Engineer: The target is a DUF4406 domain-containing protein from Treponema pectinovorum.

Target sequence: MKIYIAGKISGNPCYKDDFNLAEKELTALGHSVMNPAWLKDGREFSWKDYMTASRGMQEVCDAVFFIEGWQTSKGAQKEFVFAVESEQKIFFNIHEVPQCTPNEKTAG

Starting nanobody, numbered sequentially along the chain: EVQLVESGGGLVQAGGSLRLSCAASGFTLSKRSMYWYRQAPGKEREWVAAILRDGTTFYADSVKGRFTISRDNSKNTVYLQMNSLKPEDTAVYYCNVVRLLRGGDLEFYWGQGTQVTVSS

Folding the sequences together gives this model.
């Protein structure tokens, strides 16, 4: 599956570690990942610019993986509503995520 | 035409309870996810709770364990049971349904809101 990672960024100084760990775990299960922690900090880019870019990352995915603590994040709350309304699969812990096998890839 | 009408708000002392209702018309409630939001004076509207089409529920951390979202499909009505109320819960409460448009945009439908005031 193509999986977008969502979670608390503002007020979480360790957010890159959390997001990158989730990426490693999902990749180990054979999934392709969109990780908003890849986006470089740029002095000229606003918070709104990053939210716009990350929405594009979410929209191309089949599923969203929510890191523990996401419920306190307004950005992640919006991503949750989009996931529900666009019928993306929603996962809250790695044990819920199935193993991806090569036979499940249709585009590859 | 989608319409949402909230009721059940009022003045209550801290530690008290209220049950909000949201009567829906123009769509079948059982086929939609429904949401509660709230807006305190001078603040942005914030998400409070969701009930998905399959009945699964989710809550903001600030209300988890105190608030319960439910629905009655026969009355096309969503409820928010609010227990152990705190002054910080003072806000206008809105119920909400969302429609996904072509192109991926979300269209939000809001009720008029119902005022909840929690005194200490």
């Amino acid at each position: 599956m193509k999986i977008y990672i969502a979670g608390k960024i503002s007020g979480n100084p360790c957010y890159k570690d959390d997001f990158n760990l989730a990426e490693k775990e999902l990749t180990a299960l054979g999934h392709s990942v969109m990780n908003p922690a890849w986006l470089k900090d740029g002095r000229e880019f606003s918070w709104k610019d990053y939210m716009t870019a990350s929405r594009g990352m979410q929209e191309v995915c089949d599923a969203v993986f929510f890191i523990e603590g996401w419920q306190t994040s307004k950005g992640a709350q919006k991503e949750f509503v989009f996931a529900v309304e666009s019928e993306q699969k929603i996962f809250f812990n790695i044990h819920e995520v199935p193993q991806c096998t090569p036979n499940e890839k249709t585009a590859g | 035409e989608v319409q949402l009408v909230e009721s059940g708000g009022g003045l209550v002392q801290a530690g008290g309870s209220l049950r909000l209702s949201c009567a829906a018309s123009g769509f079948t409630l059982s086929k939609r996810s429904m949401y509660w939001y709230r807006q305190a004076p001078g603040k942005e509207r914030e998400w409070v709770a969701a009930i998905l089409r399959d009945g699964t529920t989710f809550y903001a951390d600030s209300v988890k364990g105190r608030f319960t979202i439910s629905r009655d499909n026969s009355k096309n009505t969503v409820y928010l049971q609010m227990n152990s109320l705190k002054p910080e819960d003072t806000a206008v409460y809105y119920c909400n349904v969302v429609r996904l448009l072509r192109g991926g945009d979300l269209e939000f439908y809001w009720g008029q809101g119902t005022q909840v005031t929690v005194s200490s």

Analyst: The structures and every shift in binding discussed here come from computation, and none is confirmed by measurement.

Engineer: The first step combines Y35H, F58L and V98I. In the binder, Y35 in CDR1 and V98 in CDR3 both touch the target's V81 and E85, with Y35 hydrogen-bonding to E85. F58 in CDR2 lies against the target's F80 and F92. What happens?

Analyst: Predicted binding is sharply reduced, and the nanobody has no reliable placement. Histidine may be too short to replace the tyrosine's hydrogen bond, but the three swaps share the result. The starting design remains the running best.

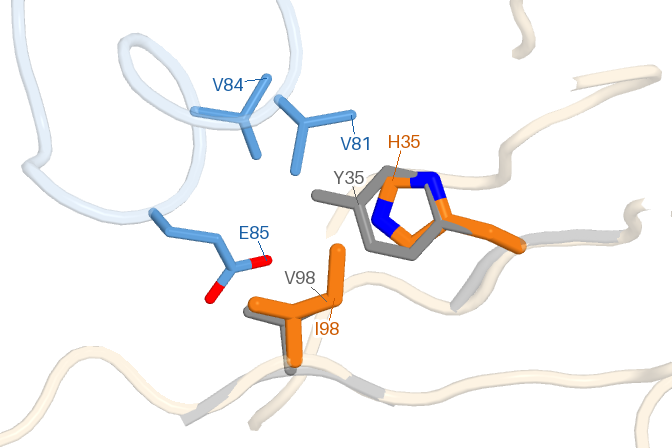
Y35H and V98I near target V81, V84 and E85, with old side chains gray, new ones orange and target residues blue. Throughout, dashed lines are the polar contacts of just the one model drawn; the text counts only contacts that most of the models share.

Engineer: What about S33D with Y35L? The binder's S33, also in CDR1, only grazes target V84 and E85.

Analyst: The modelled interface deteriorates, and the pose is uncertain. Aspartate could repel the target's E85, while leucine cannot hydrogen-bond to it. Either might be responsible.

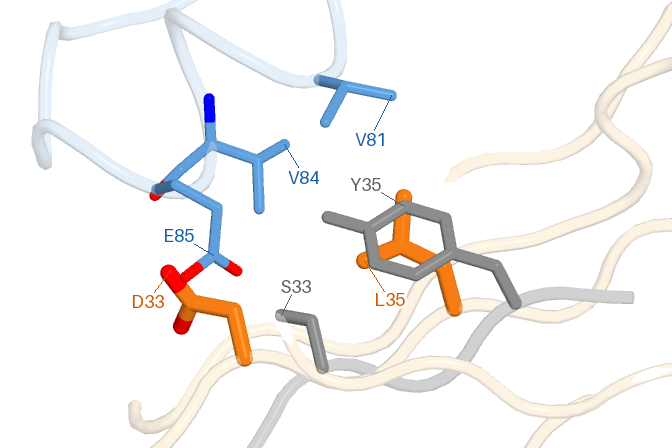
Y35L and S33D beside target V81, V84 and E85.

Engineer: Next come R53I and G104R. R53 in CDR2 forms a salt bridge with target E87, and G104 in CDR3 just brushes target F82.

Analyst: Predicted binding is essentially unchanged, so neither is kept. I53 has no lasting contact. R104 gains a salt bridge to target E59, a backbone hydrogen bond to R55, and packing against both and F82. That gain may offset the lost bridge to E87.

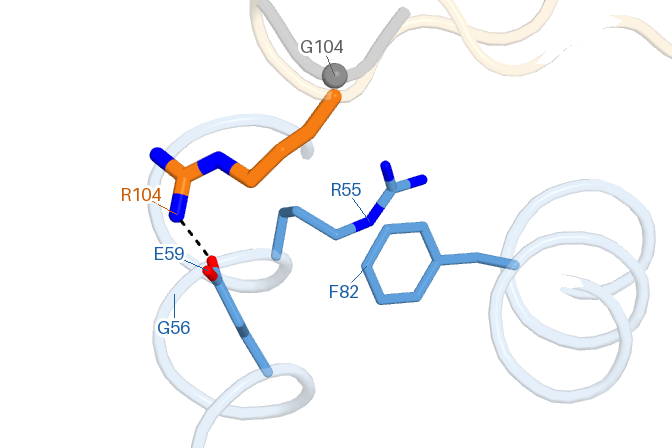
G104R with target R55, G56, E59 and F82.

Engineer: And S33F alone, putting a ring where serine skims target V84 and E85?

Analyst: That is predicted to diminish binding. The phenylalanine does rest against both residues, so added contact is no guarantee of a gain. A bulky nonpolar ring may be a poor neighbor for the charged E85.

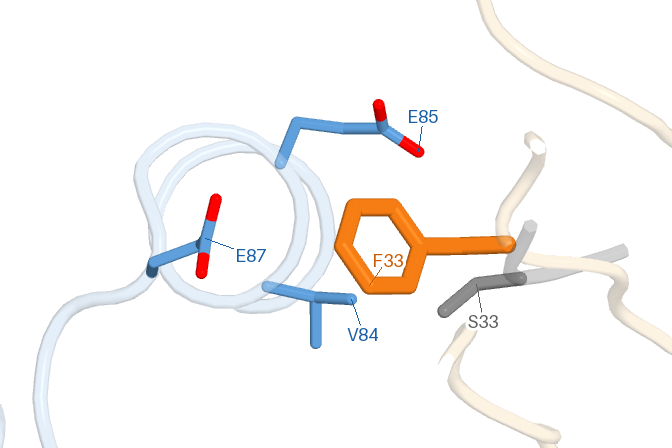
S33F next to target V84, E85 and E87.

Engineer: How does Y35I do by itself? It replaces the tyrosine that contacts target V81 and E85.

Analyst: Predicted binding is reduced, and no dependable pose emerges. This swap isolates the position. Tyrosine offers a ring for the valine and a hydroxyl for the glutamate, and the shorter, nonpolar isoleucine probably cannot serve both.

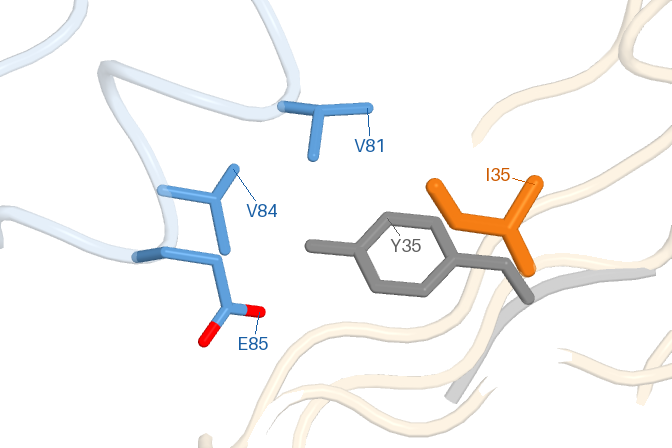
Y35I facing target V81, V84 and E85.

Engineer: Suppose Y35I comes with G104R, changing both that tyrosine and the glycine near target F82.

Analyst: The modelled interface deteriorates severely, again without a settled pose. The contacts R104 makes in the earlier step evidently cannot make up for losing Y35.

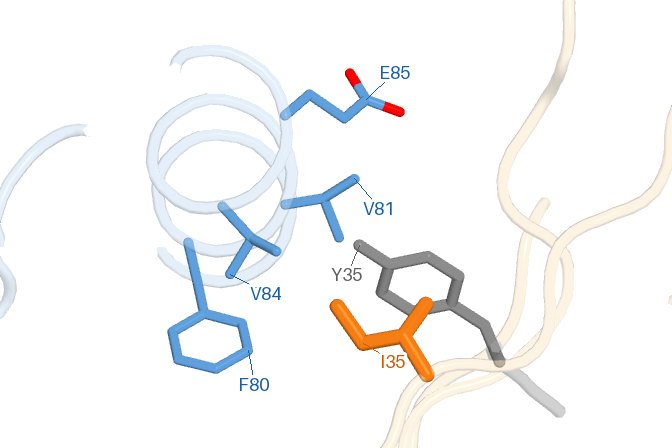
Y35I among target F80, V81, V84 and E85.

Engineer: This step has Y35F, L52F and V98L. L52 in CDR2 sits on target V84, while Y35 and V98 share V81 and E85.

Analyst: It is predicted to diminish binding greatly, and the placement is unreliable. F35 keeps the ring but lacks the hydroxyl, which fits a role for the bond to E85. However, the larger residues at 52 and 98 could also crowd the target's helix.

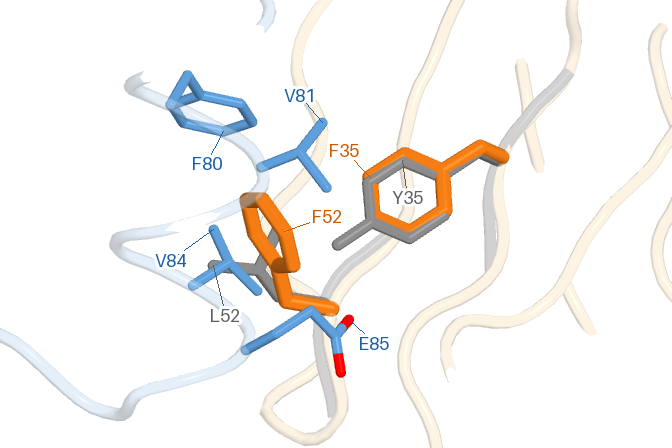
Y35F and L52F with target F80, V81, V84 and E85.

Engineer: What of V98L, L106I and F108D, all in CDR3? Each original residue touches target V81. V98 and L106 also meet E85, and L106 reaches F82.

Analyst: Predicted binding is heavily reduced, with no convincing pose. The swaps reshape the hydrophobic cover over V81 and put a charge into it. That is a plausible cause, though their separate effects are unknown.

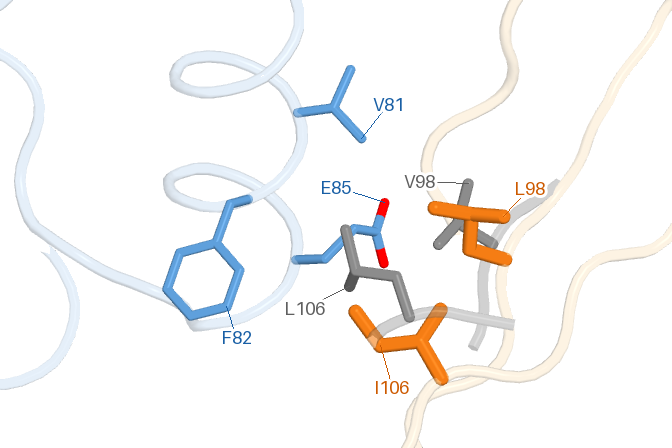
L106I and V98L around target V81, F82 and E85.

Engineer: How about L52I, at the leucine resting on target V84?

Analyst: The modelled interface is about the same. Isoleucine also contacts V84, so this spot seems to accept either branching pattern in a hydrophobic side chain of that size. The running best is still the starting design.

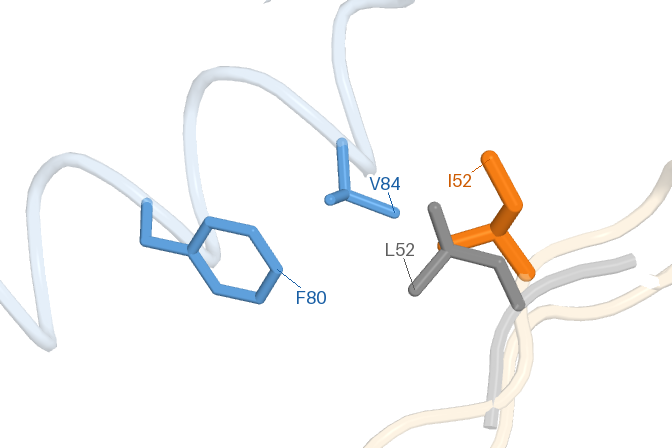
L52I beside target F80 and V84.

Engineer: Now take R53K, F58L and F108Y. R53 pairs with target E87, F58 lies on F80 and F92, and F108 touches V81.

Analyst: Predicted binding is improved, and this becomes the running best. K53 keeps the salt bridge, L58 meets both phenylalanines, and Y108 stays on V81. The binder's framework E44 also gains a salt bridge to target K74. Preserving each site's chemistry while adjusting its shape may allow a better fit, but no single swap can take the credit.

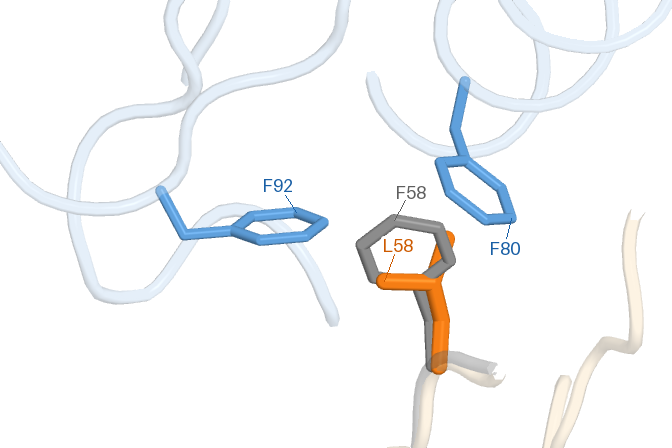
F58L against target F80 and F92.

Engineer: From there, what do G104S and Y108F do? G104 now makes a backbone hydrogen bond to target R55, and Y108 contacts V81.

Analyst: Together they are predicted to diminish binding, so both are dropped. S104 touches F82 but loses the bond to R55, while F108 still meets V81. The lost bond or the missing tyrosine hydroxyl could account for it.

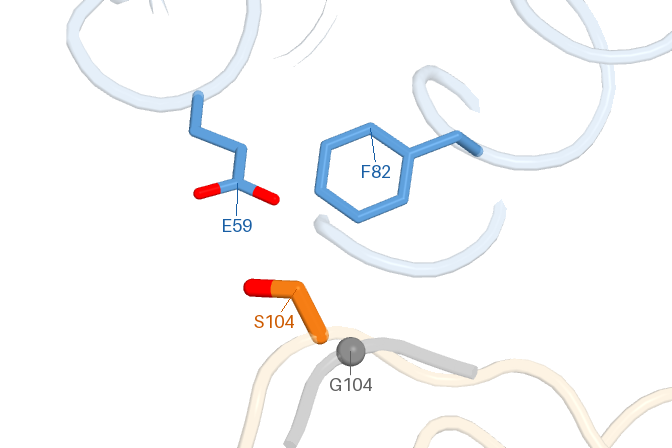
G104S near target E59 and F82.

Engineer: Consider S33Y, L58V and L100Y. S33 lightly touches target V84 and E85, L58 covers F80 and F92, and L100 in CDR3 leans on F82 and E85.

Analyst: The modelled interface deteriorates badly, and the pose is in doubt. Two new rings might crowd the area around E85, and valine may be too short for the target's aromatic patch.

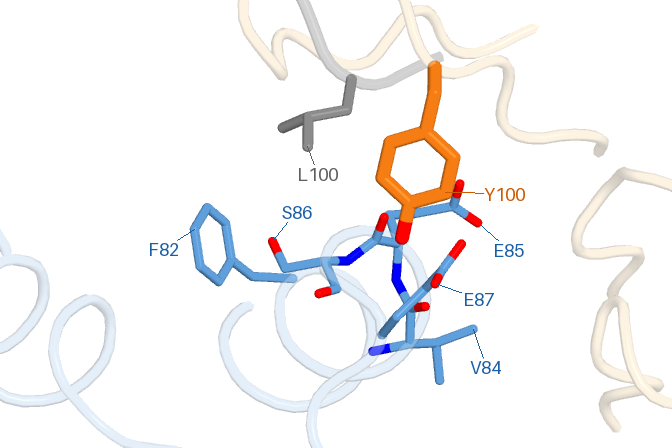
L100Y with target F82, V84, E85, S86 and E87.

Engineer: What about Y108L alone, replacing the ring on target V81?

Analyst: It is predicted to boost binding and joins the running best. Yet L108 makes no consistent target contact. The gains are in the binder's framework: Y37 meets target Q77, E46 meets T72, and E44 trades its salt bridge with K74 for one with K8. The smaller side chain may let the nanobody settle differently, though the local contacts don't explain the gain.

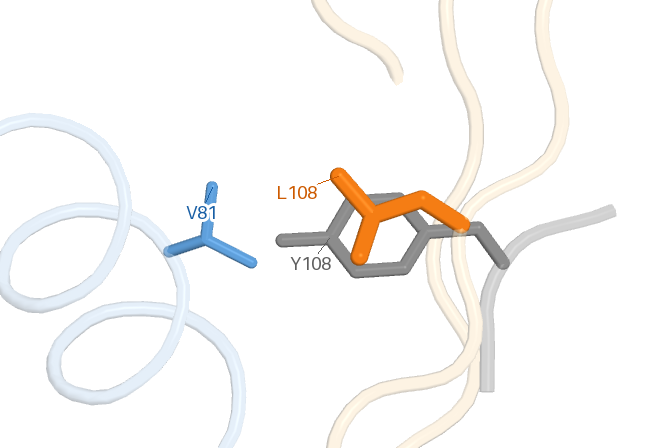
Y108L beside target V81.

Engineer: The next step is K53Y, L58T and L106V. K53 pairs with target E87, L58 contacts F80 and F92, and L106 contacts V81 and F82.

Analyst: Predicted binding is greatly reduced, and no trustworthy pose is found. The swaps remove a positive charge and shorten two hydrophobic side chains, making one of them polar. Several contacts probably weaken at once.

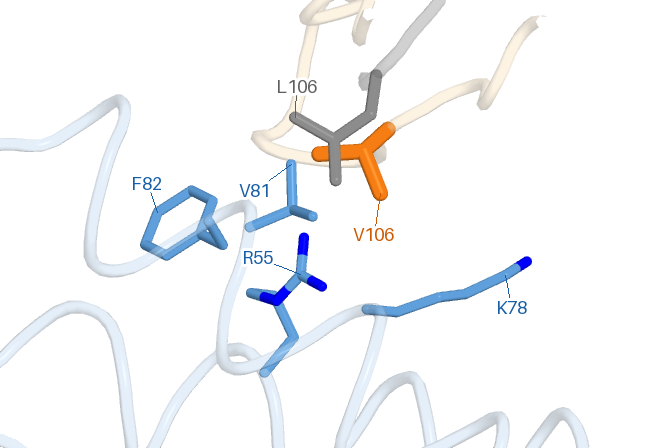
L106V near target R55, K78, V81 and F82.

Engineer: And S33G with L58F? That removes the serine side chain bordering target V84 and E85, and restores the original ring over F80 and F92.

Analyst: The modelled interface deteriorates markedly. G33 makes a backbone hydrogen bond to E85, and F58 reaches target I90 as well as both phenylalanines, so the contacts don't account for the drop. Glycine might loosen CDR1, or the ring might suit this pose less well. Neither is kept.

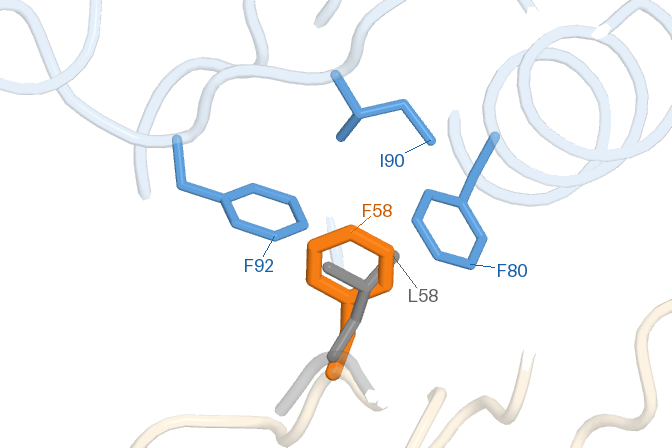
L58F with target F80, I90 and F92.

Engineer: What does L106F do alone, where leucine lies across target V81 and F82?

Analyst: Predicted binding is effectively unchanged. F106 touches the same residues, and the binder's L108 now reaches V81. There appears to be room for a ring, but the running best keeps L106.

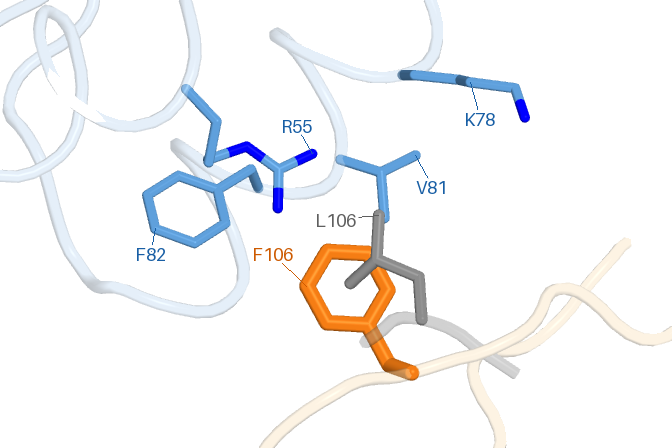
L106F among target R55, K78, V81 and F82.

Engineer: How about S33I and Y35A? S33 still grazes target V84 and E85. Y35 now lies against F80, V81 and V84 while hydrogen-bonding to E85.

Analyst: The pair is predicted to diminish binding drastically, leaving no well-defined pose. Alanine gives up both the ring and the hydroxyl, probably opening a gap over the helix. The added bulk at 33 may contribute.

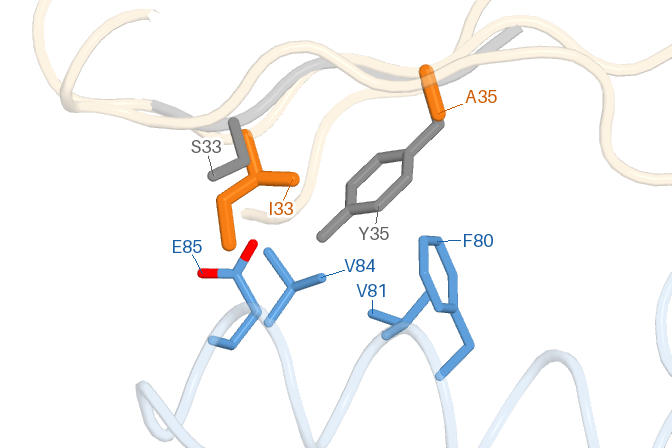
Y35A and S33I facing target F80, V81, V84 and E85.

Engineer: What happens with L106F and L108Y together? L106 touches target V81 and F82, while L108 has no stable contact.

Analyst: The modelled interface improves, and both swaps enter the running best. F106 covers V81 and F82 and extends to E85, while Y108 returns to V81. L106F alone is neutral, and with leucine at 106 the predictions prefer L108 to Y108. The two rings therefore seem to depend on each other, perhaps by packing jointly around V81.

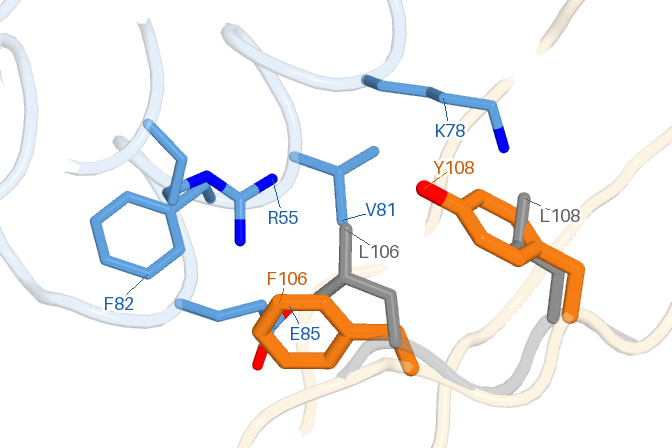
L106F and L108Y with target R55, K78, V81, F82 and E85.

Engineer: Which design comes out best overall?

Analyst: That one, which differs from the start by R53K, F58L, L106F and F108Y. Its predicted binding is greatly improved, and its interface is modelled with confidence.

Final sequence: EVQLVESGGGLVQAGGSLRLSCAASGFTLSKRSMYWYRQAPGKEREWVAAILKDGTTLYADSVKGRFTISRDNSKNTVYLQMNSLKPEDTAVYYCNVVRLLRGGDFEYYWGQGTQVTVSS

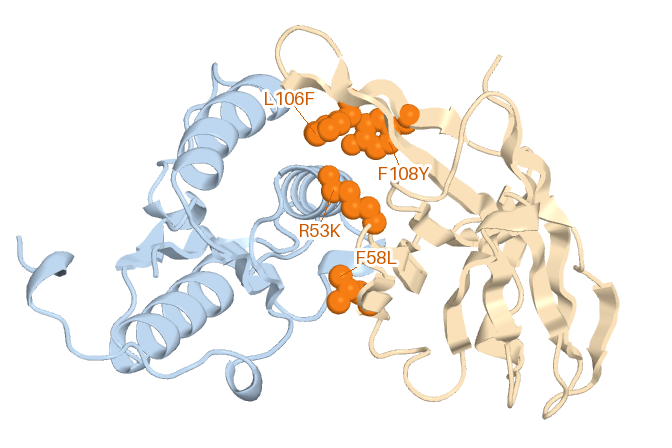
The final complex, with the target pale blue, the binder pale orange and side chains that differ from the start shown as orange spheres.

Engineer: So what does this target want from a binder?

Analyst: The predictions favor hydrophobic cover over its helical F80, V81, F82 and V84, with a hydrogen-bond donor for E85. The binder's Y35 supplies both. Every design that replaces it loses a reliable pose, although only Y35I is tried alone. V98 and the paired rings F106 and Y108 surround target V81. Leucine or isoleucine at binder position 52 suits V84, and L58 lies on F80 and F92, with A50 also meeting F80.

At the edge, K53 provides a positive partner for target E87, though losing that bridge is tolerated when R104 adds contacts elsewhere. The framework contributes too, although no swap probes it. W47 lies against target W70, Q71, F80 and F92 and makes a backbone hydrogen bond with Q71. Y37 and R45 engage Q77, E46 touches Q71 and T72, and E44 pairs with K8.

The predictions argue against replacing Y35 or putting a bulky residue at 33, where no design tried does as well without the serine. Shrinking 58 or 106 to valine or threonine and charging 108 also look unfavorable, though that evidence comes only from combined swaps. They favor keeping each site's chemistry while tuning its shape, and choosing the side chains at 106 and 108 as a pair.